A binder to the SpoVG-like protein from Candidatus Deianiraea vastatrix faced a mixed chemical problem. The site's strands interleave hydrophobic and aromatic side chains with acids and amides, while its loops offer lysines and exposed backbone. Covering the oily groups pays only if the polar groups buried alongside them find partners to replace water.

Target sequence: MNDYVTEINIEIVKPQNGLIGFANIVIEGNIYLFGIAIYKKLNAEGYRLLYPKKNGFSLFHPINKETSIAIEEAIFSKLKSVINKSCEGYDRYNSDNNSSL

Starting nanobody: EVQLVESGGGLVRAGGSLRLSCAASLRTSSLYILIMGWFRQDPGKEREFVAAISRFSGRTSYPDSVKGRFTISKDNARNAVYLQMNNLKPEDTAVYYCAVIAMDVDVLELFDYWGQGTQVTVSS

Predicted complex (target, then binder):
């Protein structure tokens, strides 16, 4: 577990325009952040995050590269685990969208 | 773009209970509801936060004024949210509004949507 990001919950959604899901996280056991969108990159491998905005204003975002990378690494590691369980060669006991995501 | 319909308001004696319901209808597939909640307002006063629930994780939040007396819950299949209000006091008298925060992925922003409100009146 990343000591900085202490909880991660991912909801996979029906893909639309690159969006594949949302993440909610807890920072250092103390700050709950929700509404981080997860996009699959167009024309490249991997994913990117979009931090939430309202009326053109960012509600929260990392203010330095080290924090941005720490959050990305935590979320993308969890995302890959969730995706790898969904179907491929393993199958079965999942097909659900429960908290094991 | 989200239509919210509240029900369950009314008149009740102090110490009594009411259960509010709110159903959300999404008008487009680009909207994803992230938070559902309740606010209340007396005439001439600012709207007061009452309860919220995360649609995904189920995490809840309450101000001290209602903590322990009010419980928010959800039914994701029906896009519905409920507020169980117990041990009601005259100061809980207000119009109660359902609200949601949703992401619109076509414009990559959050929006809030509000119901029309339902009156709750608590008499001595």
């Amino acid at each position: 577990m990343n000591d900085y990001v202490t909880e991660i919950n991912i909801e996979i959604v029906k893909p639309q325009n690159g969006l594949i899901g949302f993440a909610n996280i807890v920072i250092e056991g103390n700050i709950y952040l929700f509404g981080i969108a997860i996009y699959k990159k167009l024309n490249a491998e991997g994913y990117r995050l979009l931090y939430p905005k309202k009326n053109g204003f960012s509600l929260f975002h990392p203010i330095n590269k080290e924090t941005s990378i720490a959050i990305e690494e935590a979320i993308f590691s969890k995302l890959k685990s969730v995706i790898n369980k969904s179907c491929e060669g393993y199958d079965r006991y999942n097909s659900d969208n429960n908290s094991s995501l | 773009e989200v239509q919210l319909v509240e029900s369950g308001g009314g008149l009740v004696r102090a110490g009594g209970s009411l259960r509010l319901s709110c159903a959300a209808s999404l008008r487009t597939s680009s909207l994803y509801i992230l938070i559902m909640g309740w606010f209340r307002q007396d005439p001439g006063k600012e709207r007061e936060f009452v309860a919220a629930i995360s649609r995904f994780s189920g995490r809840t939040s309450y101000p001290d004024s209602v903590k322990g007396r009010f419980t928010i819950s959800k039914d994701n299949a029906r896009n519905a949210v409920y507020l169980q209000m117990n041990n009601l006091k005259p100061e809980d008298t207000a119009v109660y509004y359902c609200a949601v925060i949703a992401m619109d992925v076509d414009v990559l922003e959050l929006f809030d949507y509000w119901g029309q409100g339902t009156q709750v009146t608590v008499s001595s």

All structures and binding effects described here were inferred by computation, and none was observed in an experiment. Residues are numbered sequentially along each chain, not by an antibody scheme. A script chose the substitutions, building each mutant on the incumbent, the best design up to that point.

## Mutant 1: position 109

Changing E to F at position 109, in CDR3, was predicted to weaken binding greatly. The glutamate had rested against target K53 and N55 and hydrogen-bonded to the backbone of N55 and G56. The mutant could not be placed reliably on the target. A phenyl ring cannot replace a carboxylate's hydrogen bonds, which may explain the loss.

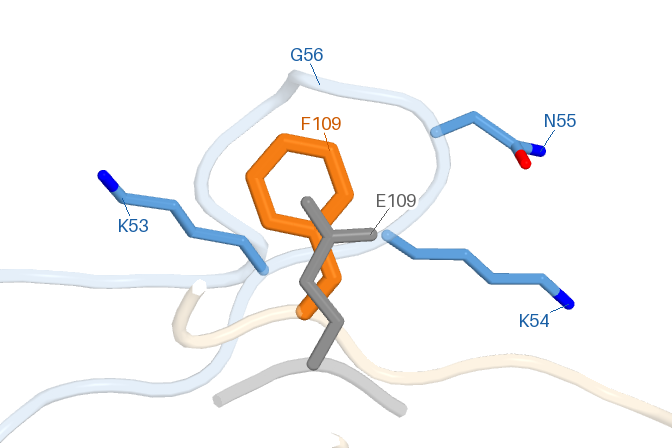
E to F at position 109 beside target K53, K54, N55 and G56, with the old side chain gray, the new one orange and target residues blue. Throughout, dashed lines are the polar contacts of just the one model drawn; the discussion ignores those that don't recur across predictions.

## Mutant 2: position 30

S to G at position 30, in CDR1, left predicted affinity essentially unchanged. Serine and glycine each only grazed target Q16, so the hydroxyl apparently contributed little. The incumbent stayed.

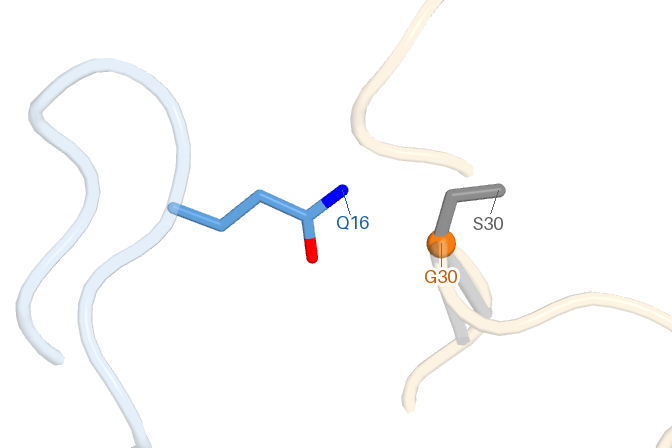
S to G at position 30, near target Q16.

## Mutant 3: position 54

S to N at position 54, in CDR2, was predicted to strengthen binding. Serine had only brushed target N24 and Y32, whereas asparagine hydrogen-bonded to that tyrosine. The longer reach of the amide probably helped, even though binder E109 stopped packing against target N55. This mutant became the incumbent.

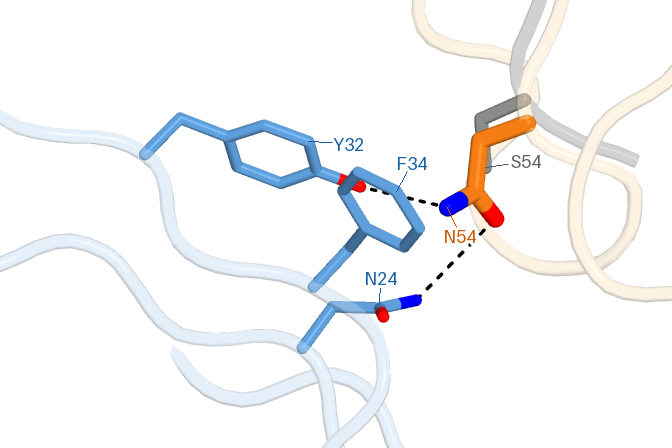
S to N at position 54, with target N24, Y32 and F34.

## Mutant 4: position 110

With L to F at position 110, in CDR3, predicted affinity decreased sharply. The leucine had lain against target P52 and K54 while its backbone hydrogen-bonded to that of K53. No dependable pose emerged for the mutant. Phenylalanine is also hydrophobic, so the problem was plausibly shape: a broad, rigid ring may not fit where the two backbones meet.

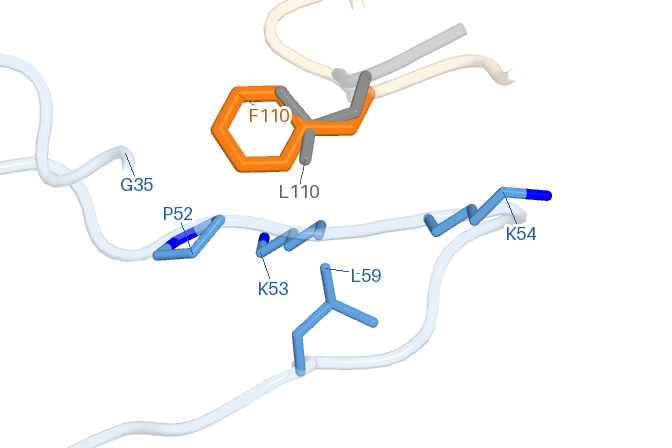
L to F at position 110, with target G35, P52, K53, K54 and L59.

## Mutant 5: position 35

I to A at position 35, in CDR1, was predicted to boost binding. Both side chains touched target F34. With alanine in place, binder L34 also packed on that ring, and binder Y32 gained a hydrogen bond to target Q16. Removing a branched side chain may have let the neighboring residues settle closer. The alanine was carried forward.

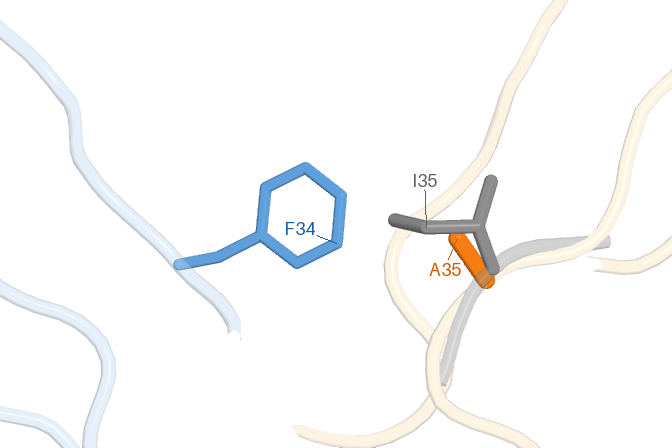
I to A at position 35, beside target F34.

## Mutant 6: positions 30, 57 and 101

This mutant combined S to Q at position 30, S to Y at position 57 and I to E at position 101, and it was expected to be a much weaker binder. Its pose was too uncertain to read.

Of the original residues, S30 had skimmed target Q16 and I101, in CDR3, had made no consistent contact. S57 in CDR2, however, had nestled against target N9, bonding to it through the backbone, and had hydrogen-bonded to target Y32. Tyrosine could have crowded that spot, though the three effects could not be separated.

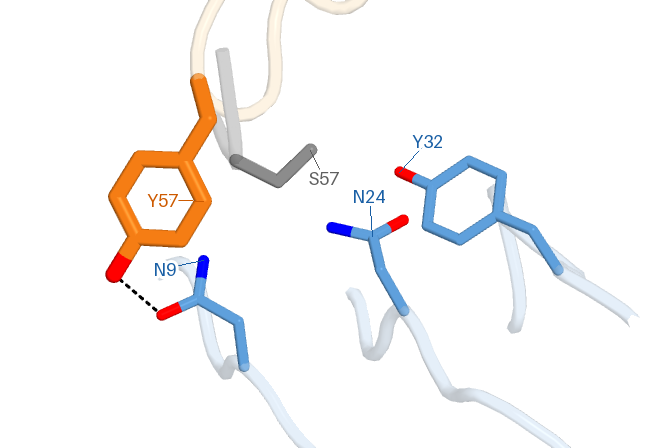
S to Y at position 57, with target N9, N24 and Y32.

## Mutant 7: positions 32, 56 and 101

Y to W at position 32, F to V at position 56 and I to W at position 101 together scored far below the incumbent in predicted binding.

Binder Y32, in CDR1, had covered target V13, L19 and F22 while hydrogen-bonding to Q16 and the K14 backbone. Tryptophan touched E11, V13 and F22 but made neither bond. In CDR2, valine kept the contact of F56 with target E11 but lost F22. Position 101 still had no stable partner.

Elsewhere, binder R55 gained a salt bridge to target E11 and L108 reached target Y39, while binder S29, L110 and D112 each lost a contact. The new salt bridge evidently did not offset the losses.

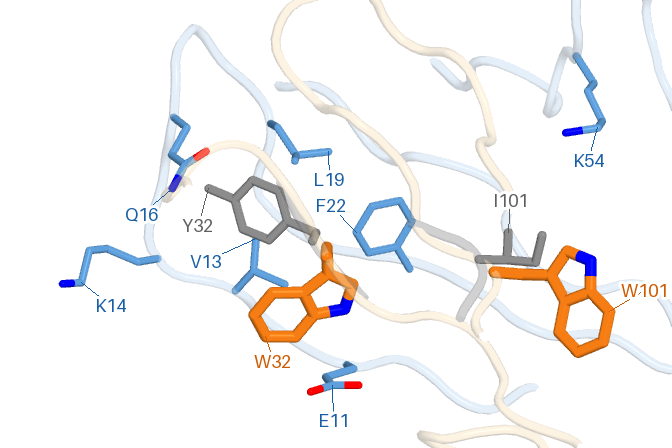
Y to W at position 32 and I to W at position 101, with target residues including V13, K14, Q16, L19 and F22.

## Mutant 8: positions 35, 54 and 105

Combining A to F at position 35, N to Q at position 54 and V to Q at position 105 was predicted to diminish binding severely.

The local contacts did little to explain this. Position 35 still met target F34, and Q54 kept the hydrogen bonds that N54 now made to target N24 and Y32, also packing on the tyrosine. Q105, in CDR3, retained valine's contacts with target Q16 and L19 and added a bond to the Q16 backbone. However, binder S29 lost its bond to Q16, and S57 its bond to target Y32. Three larger side chains may have nudged the loops out of place.

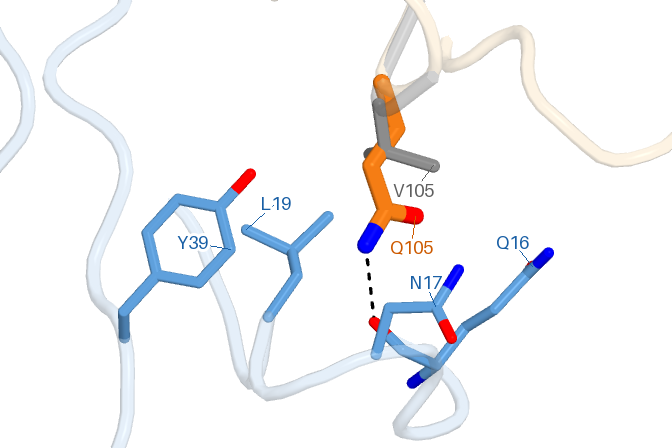
V to Q at position 105, with target Q16, N17, L19 and Y39.

## Mutant 9: positions 28, 103 and 108

Predicted affinity increased with T to S at position 28, M to F at position 103 and L to E at position 108.

In CDR3, methionine had packed only on target F22, but phenylalanine spanned L19, F22, A37 and L50, a hydrophobic patch well suited to a flat ring. E108 preserved leucine's contact with target L50 and added a hydrogen bond to Y39, using both its carbon stem and its polar tip. Position 28, in CDR1, had no lasting contact before or after. Either CDR3 substitution could have helped, but neither was tested alone. All three entered the new incumbent.

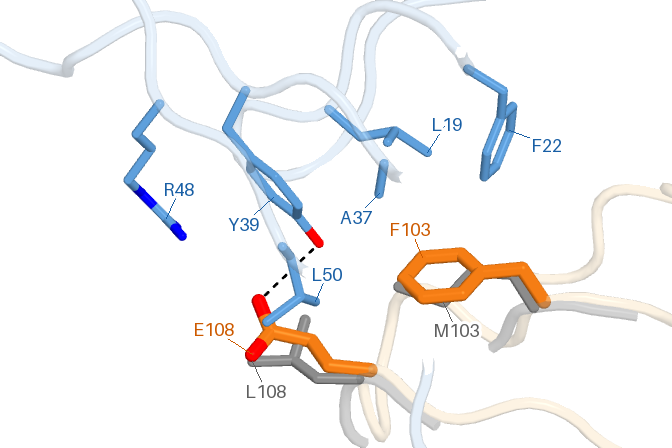
M to F at position 103 and L to E at position 108, with target L19, F22, A37, Y39, R48 and L50.

## Mutant 10: position 32

Y to R at position 32 was predicted to weaken binding. Arginine kept the hydrogen bonds to target Q16 and the K14 backbone, along with the F22 contact, but gave up V13 and L19. Binder V105 shifted from target L19 to N17, and S29 lost its bond to Q16. Reproducing tyrosine's hydrogen bonds seemed insufficient without its hydrophobic coverage.

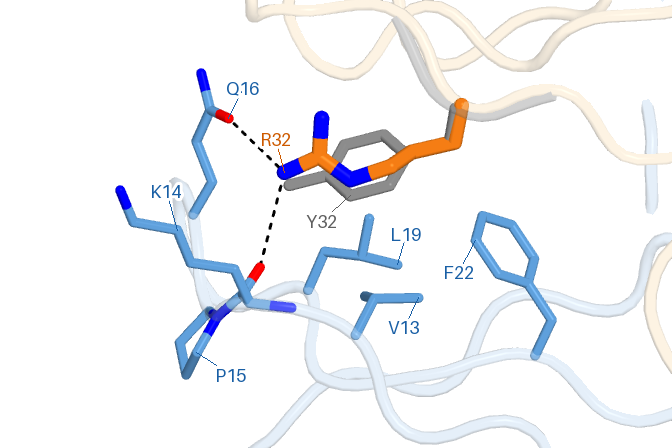
Y to R at position 32, with target V13, K14, P15, Q16, L19 and F22.

## Mutant 11: positions 56, 101 and 106

A mutant carrying F to H at position 56, I to G at position 101 and D to N at position 106 was expected to be a far weaker binder. Modelling gave it no trustworthy pose.

Previously, F56 had packed on target E11 and F22, I101 had grazed target F34, and D106 in CDR3 had hydrogen-bonded to target N17. Histidine is more polar than phenylalanine, and glycine could have loosened the base of CDR3, but this mutant could not assign blame.

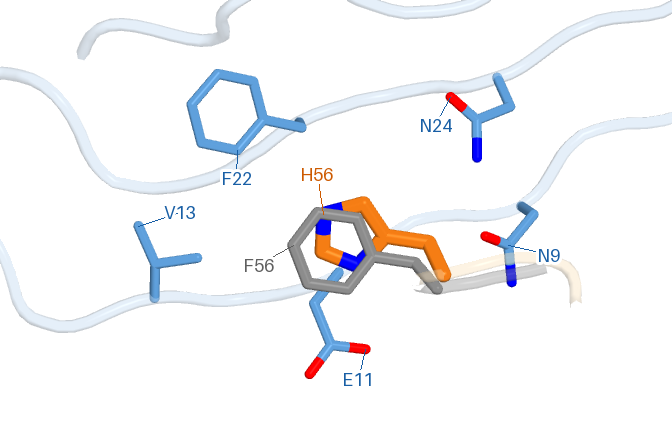
F to H at position 56, laid onto the earlier design's pose, with target N9, E11, V13, F22 and N24.

## Mutant 12: positions 32, 54 and 110

With Y to Q at position 32, N to D at position 54 and L to S at position 110, predicted affinity decreased steeply.

Of tyrosine's contacts, Q32 retained only target F22. S110 kept the backbone pairing with target K53 but no longer packed on P52. D54 maintained the bonds to target N24 and Y32 and packed on the latter, though it brought a charge into the interface. The stripped contacts at positions 32 and 110 offered a likely explanation, without excluding a cost from that charge.

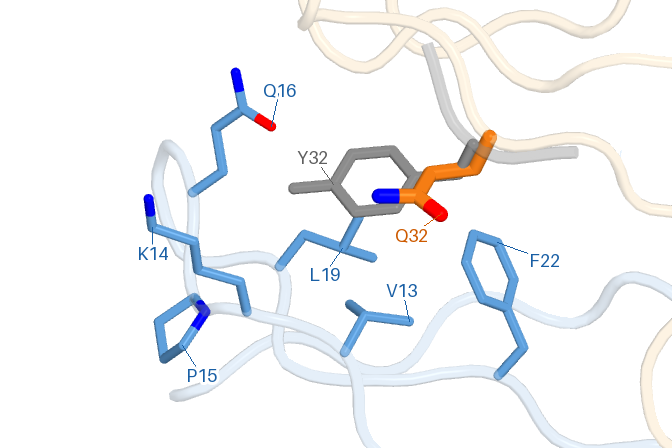
Y to Q at position 32, with target V13, K14, P15, Q16, L19 and F22.

## Mutant 13: position 106

D to S at position 106 made no appreciable difference to predicted binding and was not kept. Aspartate's hydrogen bond to target N17 gave way to a glancing contact. That bond was apparently worth little, as often happens when water can serve equally well.

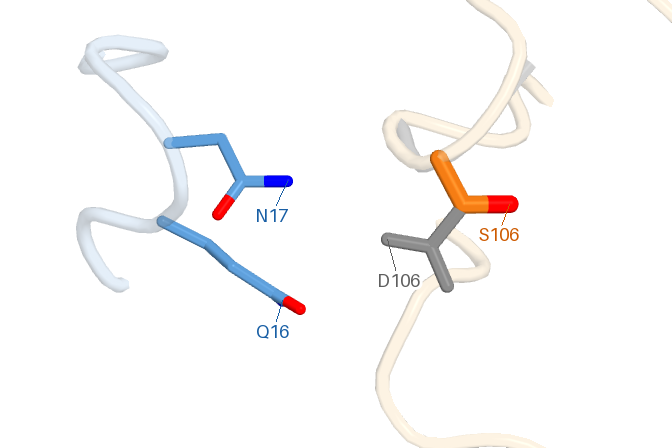
D to S at position 106, near target Q16 and N17.

## Mutant 14: positions 34, 56 and 110

L to F at position 34, F to Y at position 56 and L to Q at position 110 were together predicted to weaken binding greatly.

The new CDR1 phenylalanine added target G35 to leucine's contacts with target F22 and F34, and Y56 added target V13 to E11 and F22. Against that, Q110 lost target P52 while keeping its backbone bond, binder A35 lost target F34, and F103 lost target A37. The bigger residues may have gained contacts by displacing others, though their effect was entangled with the loss of L110.

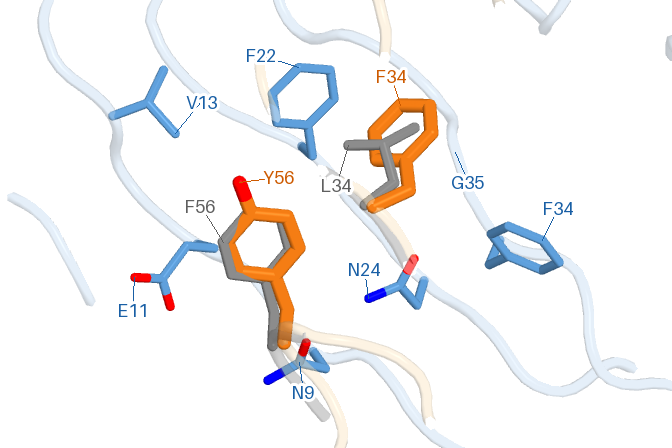
F to Y at position 56 and L to F at position 34, with target residues including E11, V13, F22, F34 and G35.

## Mutant 15: position 32

Y to K at position 32 scored below the incumbent in predicted binding. Lysine packed on target L19 and F22 and hydrogen-bonded to Q16, but missed V13 and the K14 backbone. Binder V105 again traded target L19 for N17. Like arginine, this flexible, charged side chain seemed able to do only part of tyrosine's job.

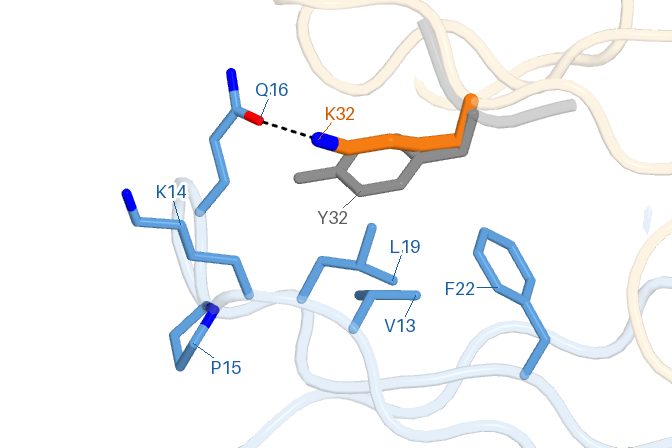
Y to K at position 32, with target V13, K14, P15, Q16, L19 and F22.

## Mutant 16: position 106

After D to N at position 106, predicted affinity held about level, and the incumbent stayed. The amide preserved the hydrogen bond to target N17, so the negative charge appeared dispensable. This suggested that mutant 11 had suffered from its substitutions at position 56, position 101 or both.

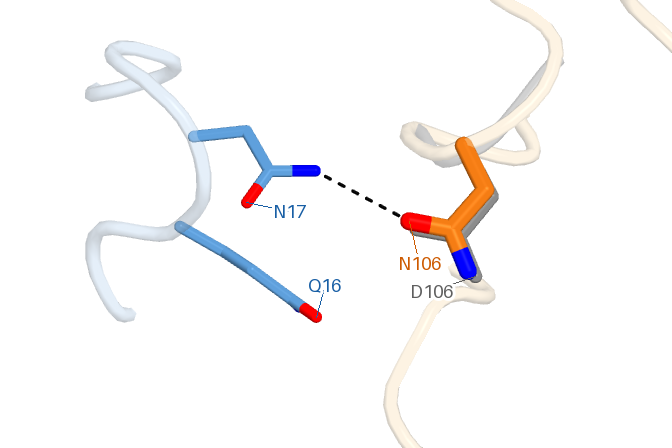
D to N at position 106, near target Q16 and N17.

## Mutant 17: positions 35, 54 and 108

A to I at position 35, N to S at position 54 and E to G at position 108 were jointly predicted to diminish binding.

The first two undid earlier gains: isoleucine still touched target F34, but serine lost the hydrogen bonds to target N24 and Y32. Glycine gave up the bond to target Y39 and only skimmed L50 and K53. Because the reversions alone might have explained the decline, the value of E108 remained uncertain.

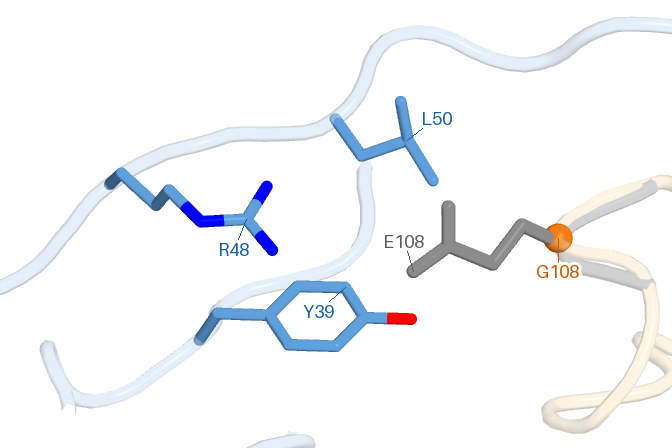
E to G at position 108, with target Y39, R48 and L50.

## The resulting design and what the target wants

Mutant 9 was the best design overall, with a confidently modelled interface and predicted binding far stronger than at the start. It carried T to S at position 28, I to A at 35, S to N at 54, M to F at 103 and L to E at 108.

Final nanobody: EVQLVESGGGLVRAGGSLRLSCAASLRSSSLYILAMGWFRQDPGKEREFVAAINRFSGRTSYPDSVKGRFTISKDNARNAVYLQMNNLKPEDTAVYYCAVIAFDVDVEELFDYWGQGTQVTVSS

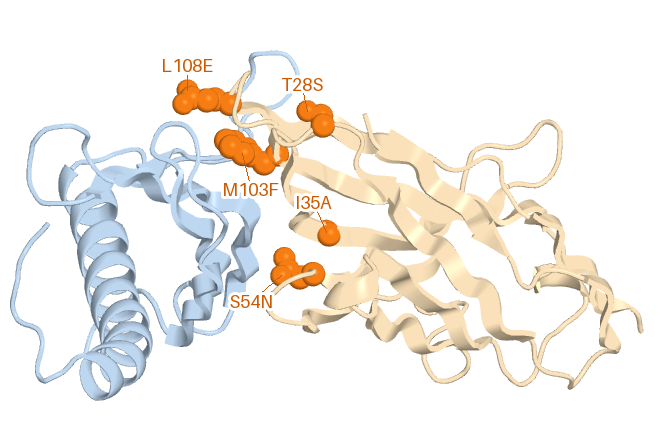
The final complex, with the target pale blue, the binder pale orange and side chains that differ from the start as orange spheres.

The predictions favored hydrophobic coverage around target F22, supplied by binder Y32, L34, F56 and F103, with V105 on neighboring L19. At position 32, tyrosine suited best, probably because it combined packing with hydrogen bonding. At position 35, small alanine was preferred beside target F34.

Around that core, the favored design matched polar groups. Binder N54 and S57 bonded to target Y32, R59 paired with target E7, and E108 reached target Y39. Along the target's lysine-bearing loop, it kept E109 for backbone hydrogen bonds, L110 for packing on P52, and D112 for a salt bridge to K54, although R59 and D112 were never varied. Positions 30 and 106 tolerated the small substitutions tried alone.

The predictions argued against phenylalanine at positions 109 and 110 and against long, positively charged residues at position 32. Less directly, because the substitutions came in groups, they discouraged added bulk at positions 34, 35 and 57 and polar residues at position 110.